Reading a cupin's surface through an antibody, one mutation at a time

The target is a cupin from the archaeon Haloferax; the sequence shown may be one domain of it.

Target sequence: MSDSRPEPVVKRGGDIDYEAVGAAEGMSKGVLVSDADGAPNFAIRRFVLDAGASVPKHTNEVEHEQHVLSGRYVVGIEDEEYEVEAGDSIFIPAGTVHWYRNESSEEGSFLCAVPNGDDTIQVVDDE

The binder is an antibody Fv, a heavy and a light variable domain, numbered sequentially along each chain rather than by an antibody scheme.

Starting design: VH: QVQLKQSGPGLVQPGGSLSITCTVSGFSLTIYGVHWVRQSPGKGLEWLGVILSKGKEKYNTPFTSRLSINKDNSKSQVFFKMNSLQSNDTAIYYCAREESGVPGELYYWGQGTLVTVSA VL: DIQMTQSPVILSVSPGERVSFSCRASQSVGRSLHWYQQRTNGSPRLLIKYATTLLSGIPSRFSGSGSGTDFTLSINSVESEDIADYYCQQSRMGLSTFGAGTKLELK

Every structure and every outcome below is computed, with no experiment behind it, so whether any of these antibodies really binds is unknown.

What happens when the heavy chain swaps an aromatic for an acid in CDR-H1 and a valine for a proline in CDR-H3? The first round makes heavy Y32D/V102P. In the starting design, Y32 only grazes target D126, while V102 packs against target W99. The pair is predicted to stabilize the complex, and it becomes the template. D32 now forms a salt bridge with target K57, though it also sits near the like-charged D126. P102 reaches more of the surface, packing on S54, W99 and R101. The whole pose shifts, and heavy E98 gains its own salt bridge with K57 while heavy K58 loses one with E81. An acid facing a lysine is a sensible match, but the two mutations can't be credited separately.

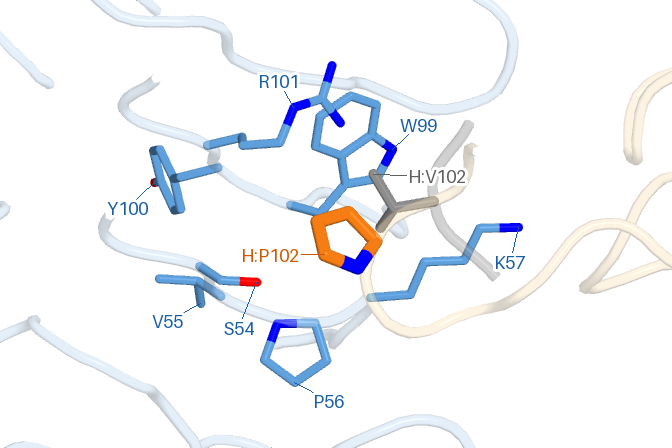
Close-up of heavy V102P, with the old side chain in gray, the new one in orange and target residues S54, V55, P56, K57, W99, Y100 and R101 in blue. Here and below, any dashes link polar atoms that lie close in one sampled model; the text goes by what most predictions agree on, which may be fewer bonds.

Could a lysine in CDR-H2 make better use of the target's acidic edge? Heavy L52K/E99P tests that alongside a CDR-H3 change. L52 packs on target D79, and E99 sits near target E127, a pairing of like charges. The double mutant is predicted to destabilize the complex strongly, so the template stays. K52 still packs on D79, and P99 has only slight contact with K57. Heavy P103 no longer packs on K57, which may be part of the cost, but the contacts don't show which mutation is to blame.

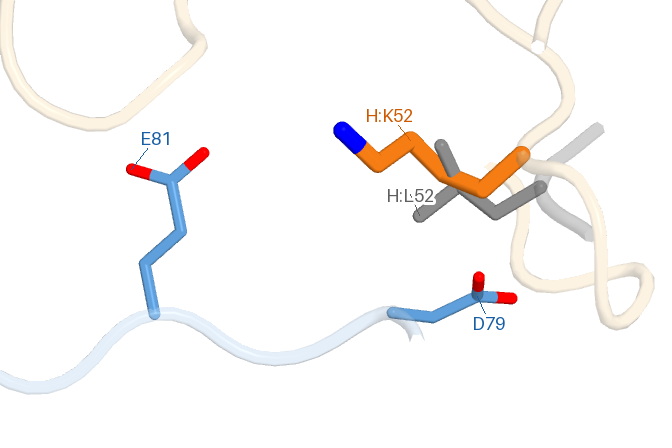
Close-up of heavy L52K, with target residues D79 and E81.

Does the acid at heavy 32 need its charge? Heavy I31Q/D32N/E99A removes it and changes two neighbors. In the template, I31 bonds to target K57 through its backbone and packs on V124, D32 holds its salt bridge with K57, and E99 lies near E127. The triple mutant is predicted to destabilize the complex, so it is set aside. Q31 keeps the packing on V124 but loses the backbone hydrogen bond, and N32, being neutral, can't form the salt bridge. Weaker contact with K57 is a likely reason, shared among three mutations.

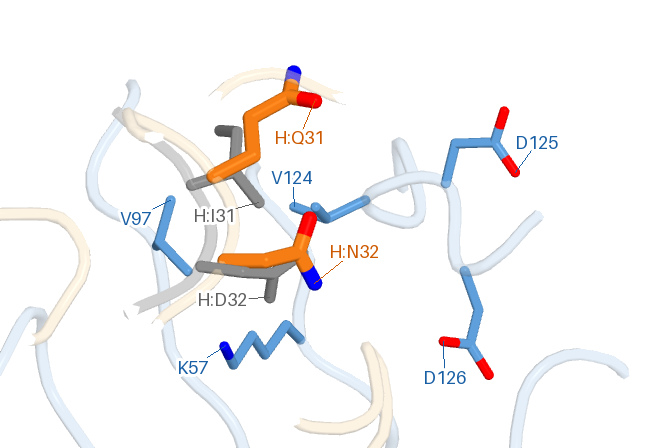
Close-up of heavy I31Q and D32N, with target residues K57, V97, V124, D125 and D126.

What if a basic residue in CDR-H3 turns acidic while a light-chain tyrosine loses its hydroxyl? The round is heavy R97E with light Y50F. R97's side chain hydrogen-bonds to the backbone of target D126, and Y50 packs on target R101. Together they are predicted to destabilize the complex strongly, and the template is unchanged. The model no longer settles on one placement, so there are no new contacts to compare. A negative side chain beside D126 and E127 is probably unwelcome, though the role of Y50F remains open.

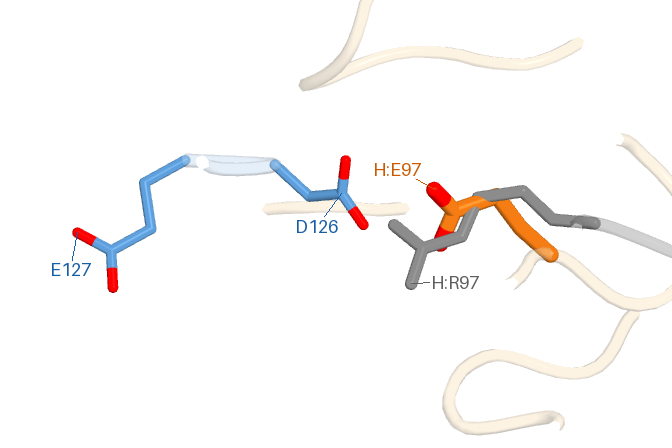
Close-up of heavy R97E, with target residues D126 and E127.

Does heavy L52K fare differently with another partner? This time it comes with light G30D, in CDR-L1. L52 packs on target D79 as before, and G30 makes only slight contact with target E103. This pair is predicted to stabilize the complex, and both mutations are carried into the template. K52 keeps its packing on D79. D30 forms a salt bridge with target R72 and packs on E103, despite having the acidic E83 close by. The new charge pairing with R72 is a plausible gain. The result also shows that K52 can be accommodated, which casts some suspicion on E99P in the earlier pairing.

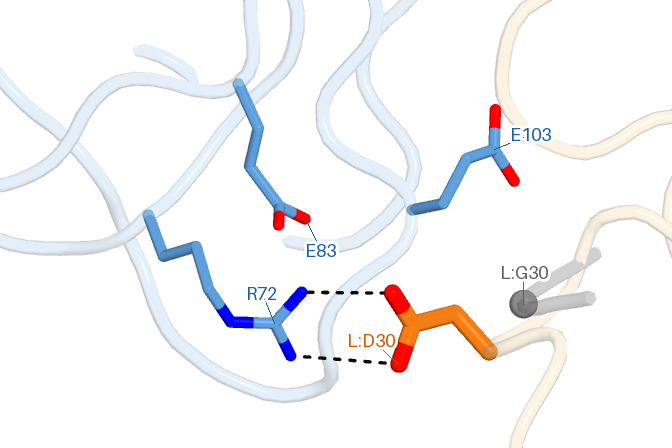
Close-up of light G30D, with target residues R72, E83 and E103.

If acids suit K57, would one more at heavy 100 help? Heavy S100D is tried with light Y50H. S100 forms a backbone-to-backbone hydrogen bond with target K57 and packs on it; Y50 hydrogen-bonds to target R101 and packs there. The combination is predicted to destabilize the complex, and neither mutation is kept. H50 retains its contacts with R101 and even adds a hydrogen bond to E103. D100, however, loses the backbone bond and most of its contact with K57. That loss is the likelier cause, which suggests that opposite charge alone doesn't replace a well-fitted backbone contact.

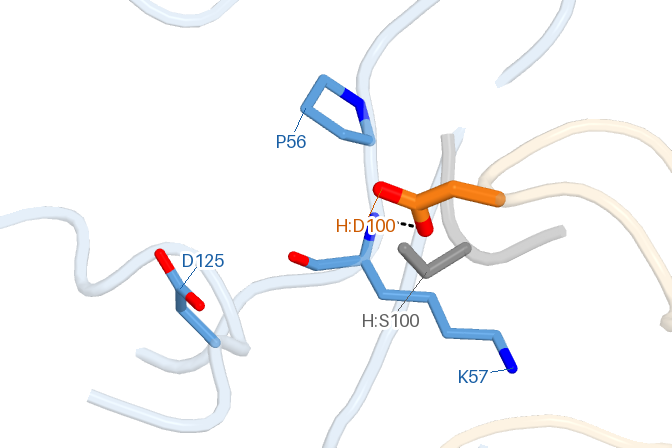
Close-up of heavy S100D, with target residues P56, K57 and D125.

Can small polar residues stand in at three loop positions at once? The round makes heavy E99T/G101S with light R31S. E99 and G101 have only slight contacts, with target K57 and with S54 and P56 respectively, while R31 packs on target E103. The outcome is predicted to be essentially neutral, so the template stays. S31 gives up the packing but hydrogen-bonds to the backbone of E103 through both its side chain and its own backbone. T99 and S101 still touch little. The new hydrogen bonds may simply offset the lost packing.

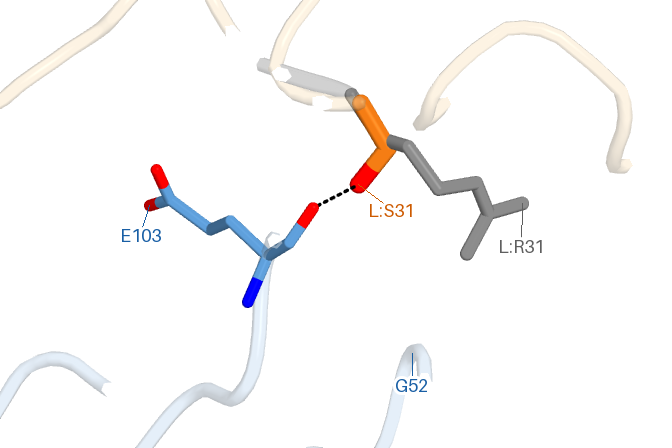
Close-up of light R31S, with target residues G52 and E103.

How much freedom is there at the tip of CDR-H2? Heavy G55L/K56Y puts bulk at both positions. G55 forms a backbone hydrogen bond to target D79; K56 does the same, packs on D79 and E80, and forms a salt bridge with E80. The pair is predicted to destabilize the complex strongly, and the template holds. L55 makes no lasting contact with the target. Y56 still packs there and hydrogen-bonds to E80, but a neutral tyrosine can't replace the salt bridge. Losing that charge pair and the backbone bonds to D79 probably hurts.

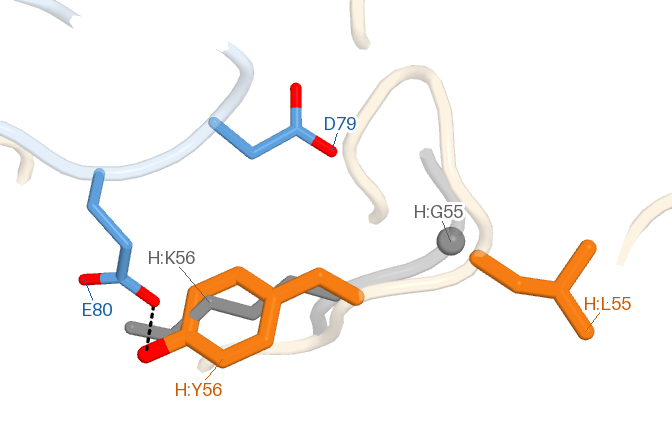
Close-up of heavy K56Y and G55L, with target residues D79 and E80.

Is aspartate's extra reach, as glutamate, useful at light 30? Light D30E is paired with heavy P103I. D30 holds the salt bridge with target R72, and P103 packs on target K57 and W99, with a backbone hydrogen bond to R101. The pair is predicted to destabilize the complex strongly, so both are dropped. With no settled placement in the model, the contacts can't explain why. Glutamate keeps the charge but is longer, and isoleucine lacks proline's rigid ring; either difference could matter.

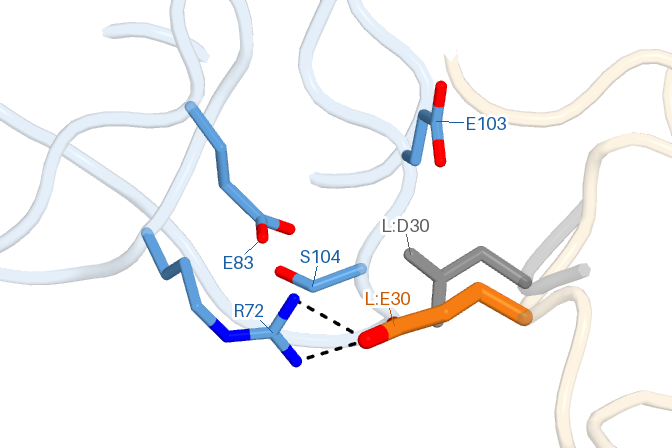
Close-up of light D30E, with target residues R72, E83, E103 and S104.

What if heavy G101S and light R31S return with a different third mutation? Heavy E57I joins them, and E57 has no lasting contact with the target. G101 still touches S54 and P56 only slightly, and R31 packs on E103. This trio is predicted to stabilize the complex, and all three mutations enter the template. S31 again makes its two kinds of hydrogen bond to the backbone of E103, and S101 barely reaches P56. I57 touches nothing on the target either, so the contacts don't explain the gain over the earlier trio: E57I may help indirectly, or E99T may have been a cost.

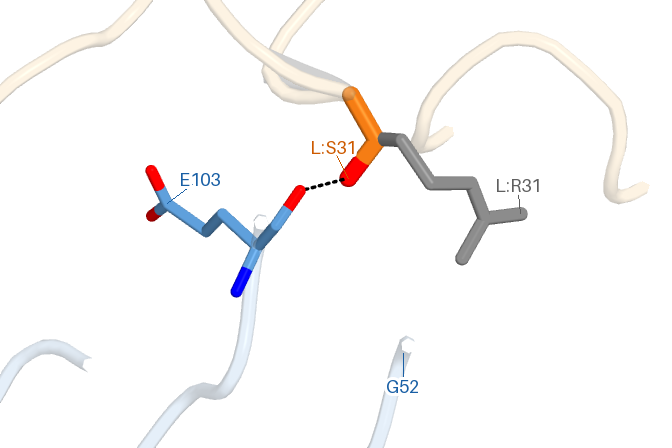
Close-up of light R31S, with target residues G52 and E103.

Do the charges at heavy 98 and light 92 matter? Heavy E98Q and light R92S/G94Y remove both and add bulk in CDR-L3. E98 forms a salt bridge with target K57, R92 forms salt bridges with target E83 and E103, and G94 has a backbone hydrogen bond to E81. The trio is predicted to destabilize the complex strongly, leaving the template in place. The modelled placement falls apart, so new contacts can't be read. Removing charges that pair with K57, E83 and E103 is a reasonable suspect, but G94Y can't be cleared.

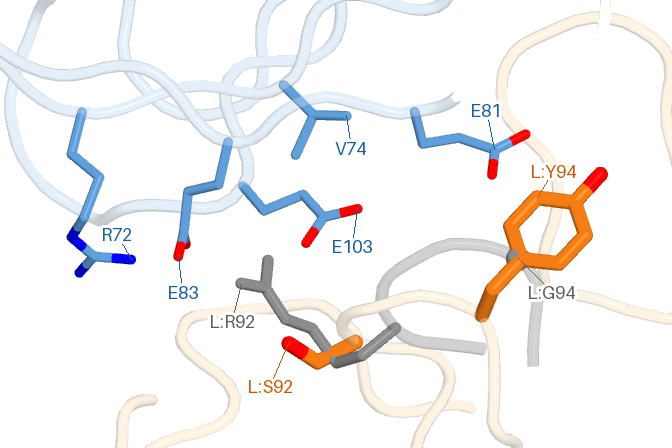
Close-up of light R92S and G94Y, with target residues R72, V74, E81, E83 and E103.

Would an aromatic at light 30, with a lysine at light 92, serve as well? The round is light D30F/R92K with heavy I57T. D30 pairs with target R72, R92 with E83 and E103, and I57 touches nothing. The mutant is predicted to destabilize the complex strongly, and nothing is carried forward. F30 packs on R72 and E103 but can't form a salt bridge. K92 keeps the positive charge yet finds no lasting partner. The lost charge pairs are the likely reason, with T57's part unknown.

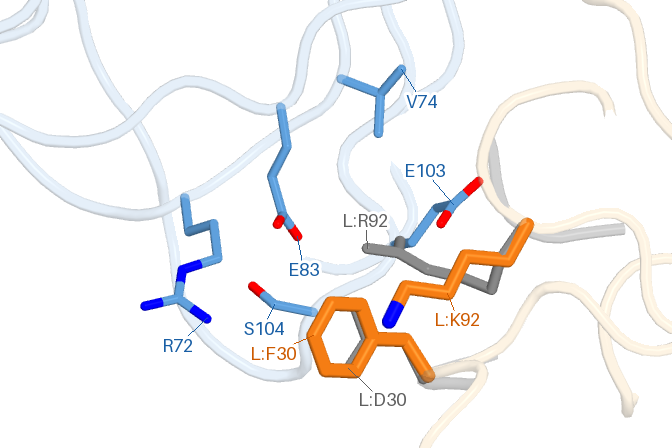
Close-up of light D30F and R92K, with target residues R72, V74, E83, E103 and S104.

Can heavy P102 be trimmed to alanine? Heavy P102A comes with light G94E. P102 packs on target S54, W99 and R101, and G94's backbone hydrogen-bonds to target E81. The pair is predicted to destabilize the complex strongly, and the template remains. No stable placement emerges. Alanine offers less surface for packing, and a glutamate at 94 would bring a negative charge toward E81; the two effects can't be separated.

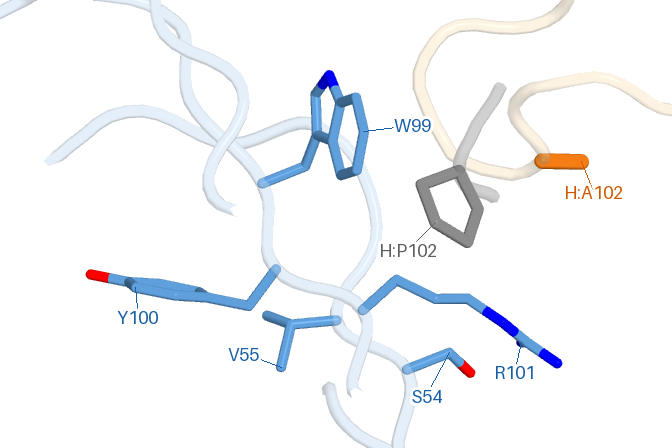
Close-up of heavy P102A, laid onto the earlier design's pose, with target residues S54, V55, W99, Y100 and R101.

Then does a longer, flexible side chain suit that spot? Heavy P102M is joined by K56W. P102 has the packing just described, and K56 has its salt bridge with target E80 and its contacts with D79. This too is predicted to destabilize the complex strongly, and the template is kept. Again the model finds no dependable placement. Tryptophan can't supply the lysine's charge opposite E80, which is one likely cost, while the share due to methionine is unclear.

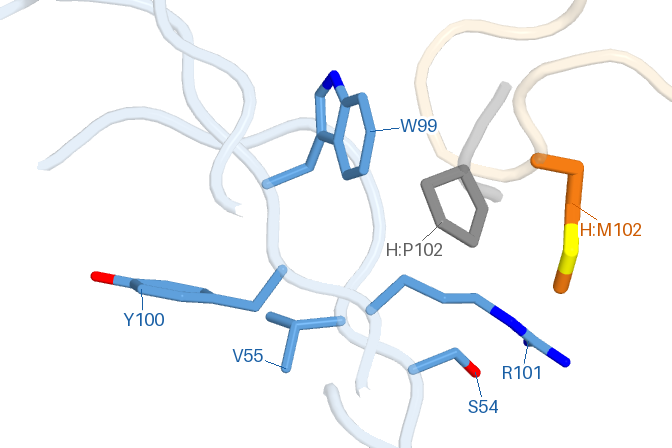
Close-up of heavy P102M, laid onto the earlier design's pose, with target residues S54, V55, W99, Y100 and R101.

The best design is therefore the template from the round that added E57I. It carries heavy Y32D/L52K/E57I/G101S/V102P and light G30D/R31S, and is predicted to be far more stable in complex than the start.

Final design: VH: QVQLKQSGPGLVQPGGSLSITCTVSGFSLTIDGVHWVRQSPGKGLEWLGVIKSKGKIKYNTPFTSRLSINKDNSKSQVFFKMNSLQSNDTAIYYCAREESSPPGELYYWGQGTLVTVSA VL: DIQMTQSPVILSVSPGERVSFSCRASQSVDSSLHWYQQRTNGSPRLLIKYATTLLSGIPSRFSGSGSGTDFTLSINSVESEDIADYYCQQSRMGLSTFGAGTKLELK

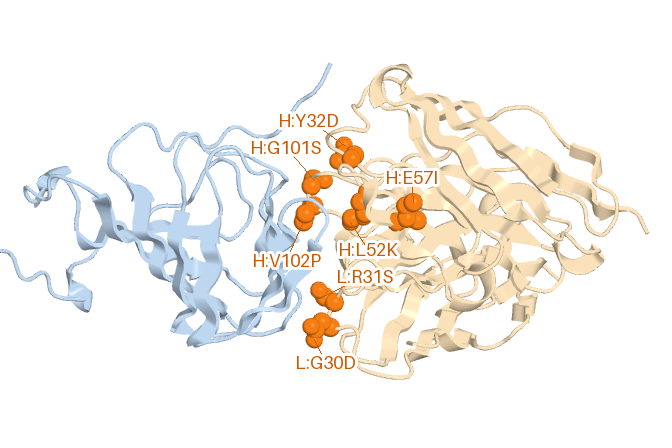
The whole final complex, with the target in pale blue, the binder in pale orange and the side chains that differ from the start as orange spheres.

What does this target want from a binder? The predictions favor matching its charges piece by piece. Target K57 is met by acids at heavy 32 and 98 and by the backbone of heavy S100; neutral replacements at 32 and 98, and an acid at 100, all appear in losing combinations. The acidic stretch from E78 to E83 favors lysine at heavy 56, where tyrosine and tryptophan both fare badly in company, and accepts lysine at heavy 52, which in the final model also pairs with E81. Light R92 faces E83 and E103, and neither serine nor lysine replaces it successfully in the combinations tried. Light 30 favors aspartate opposite R72, while the rounds with glutamate or phenylalanine there both fail. Light 31 takes a small serine well.

Near W99, the predictions favor proline at heavy 102, and probably at 103. Glycine looks safest at heavy 55 and light 94, where its backbone bonds to D79 and E81. The things to avoid are bulk at those glycines, lost charge opposite K57 or the acidic stretch, and a negative charge at heavy 97 beside D126. Most of these lessons come from mutations made together, so they are leads to test one at a time.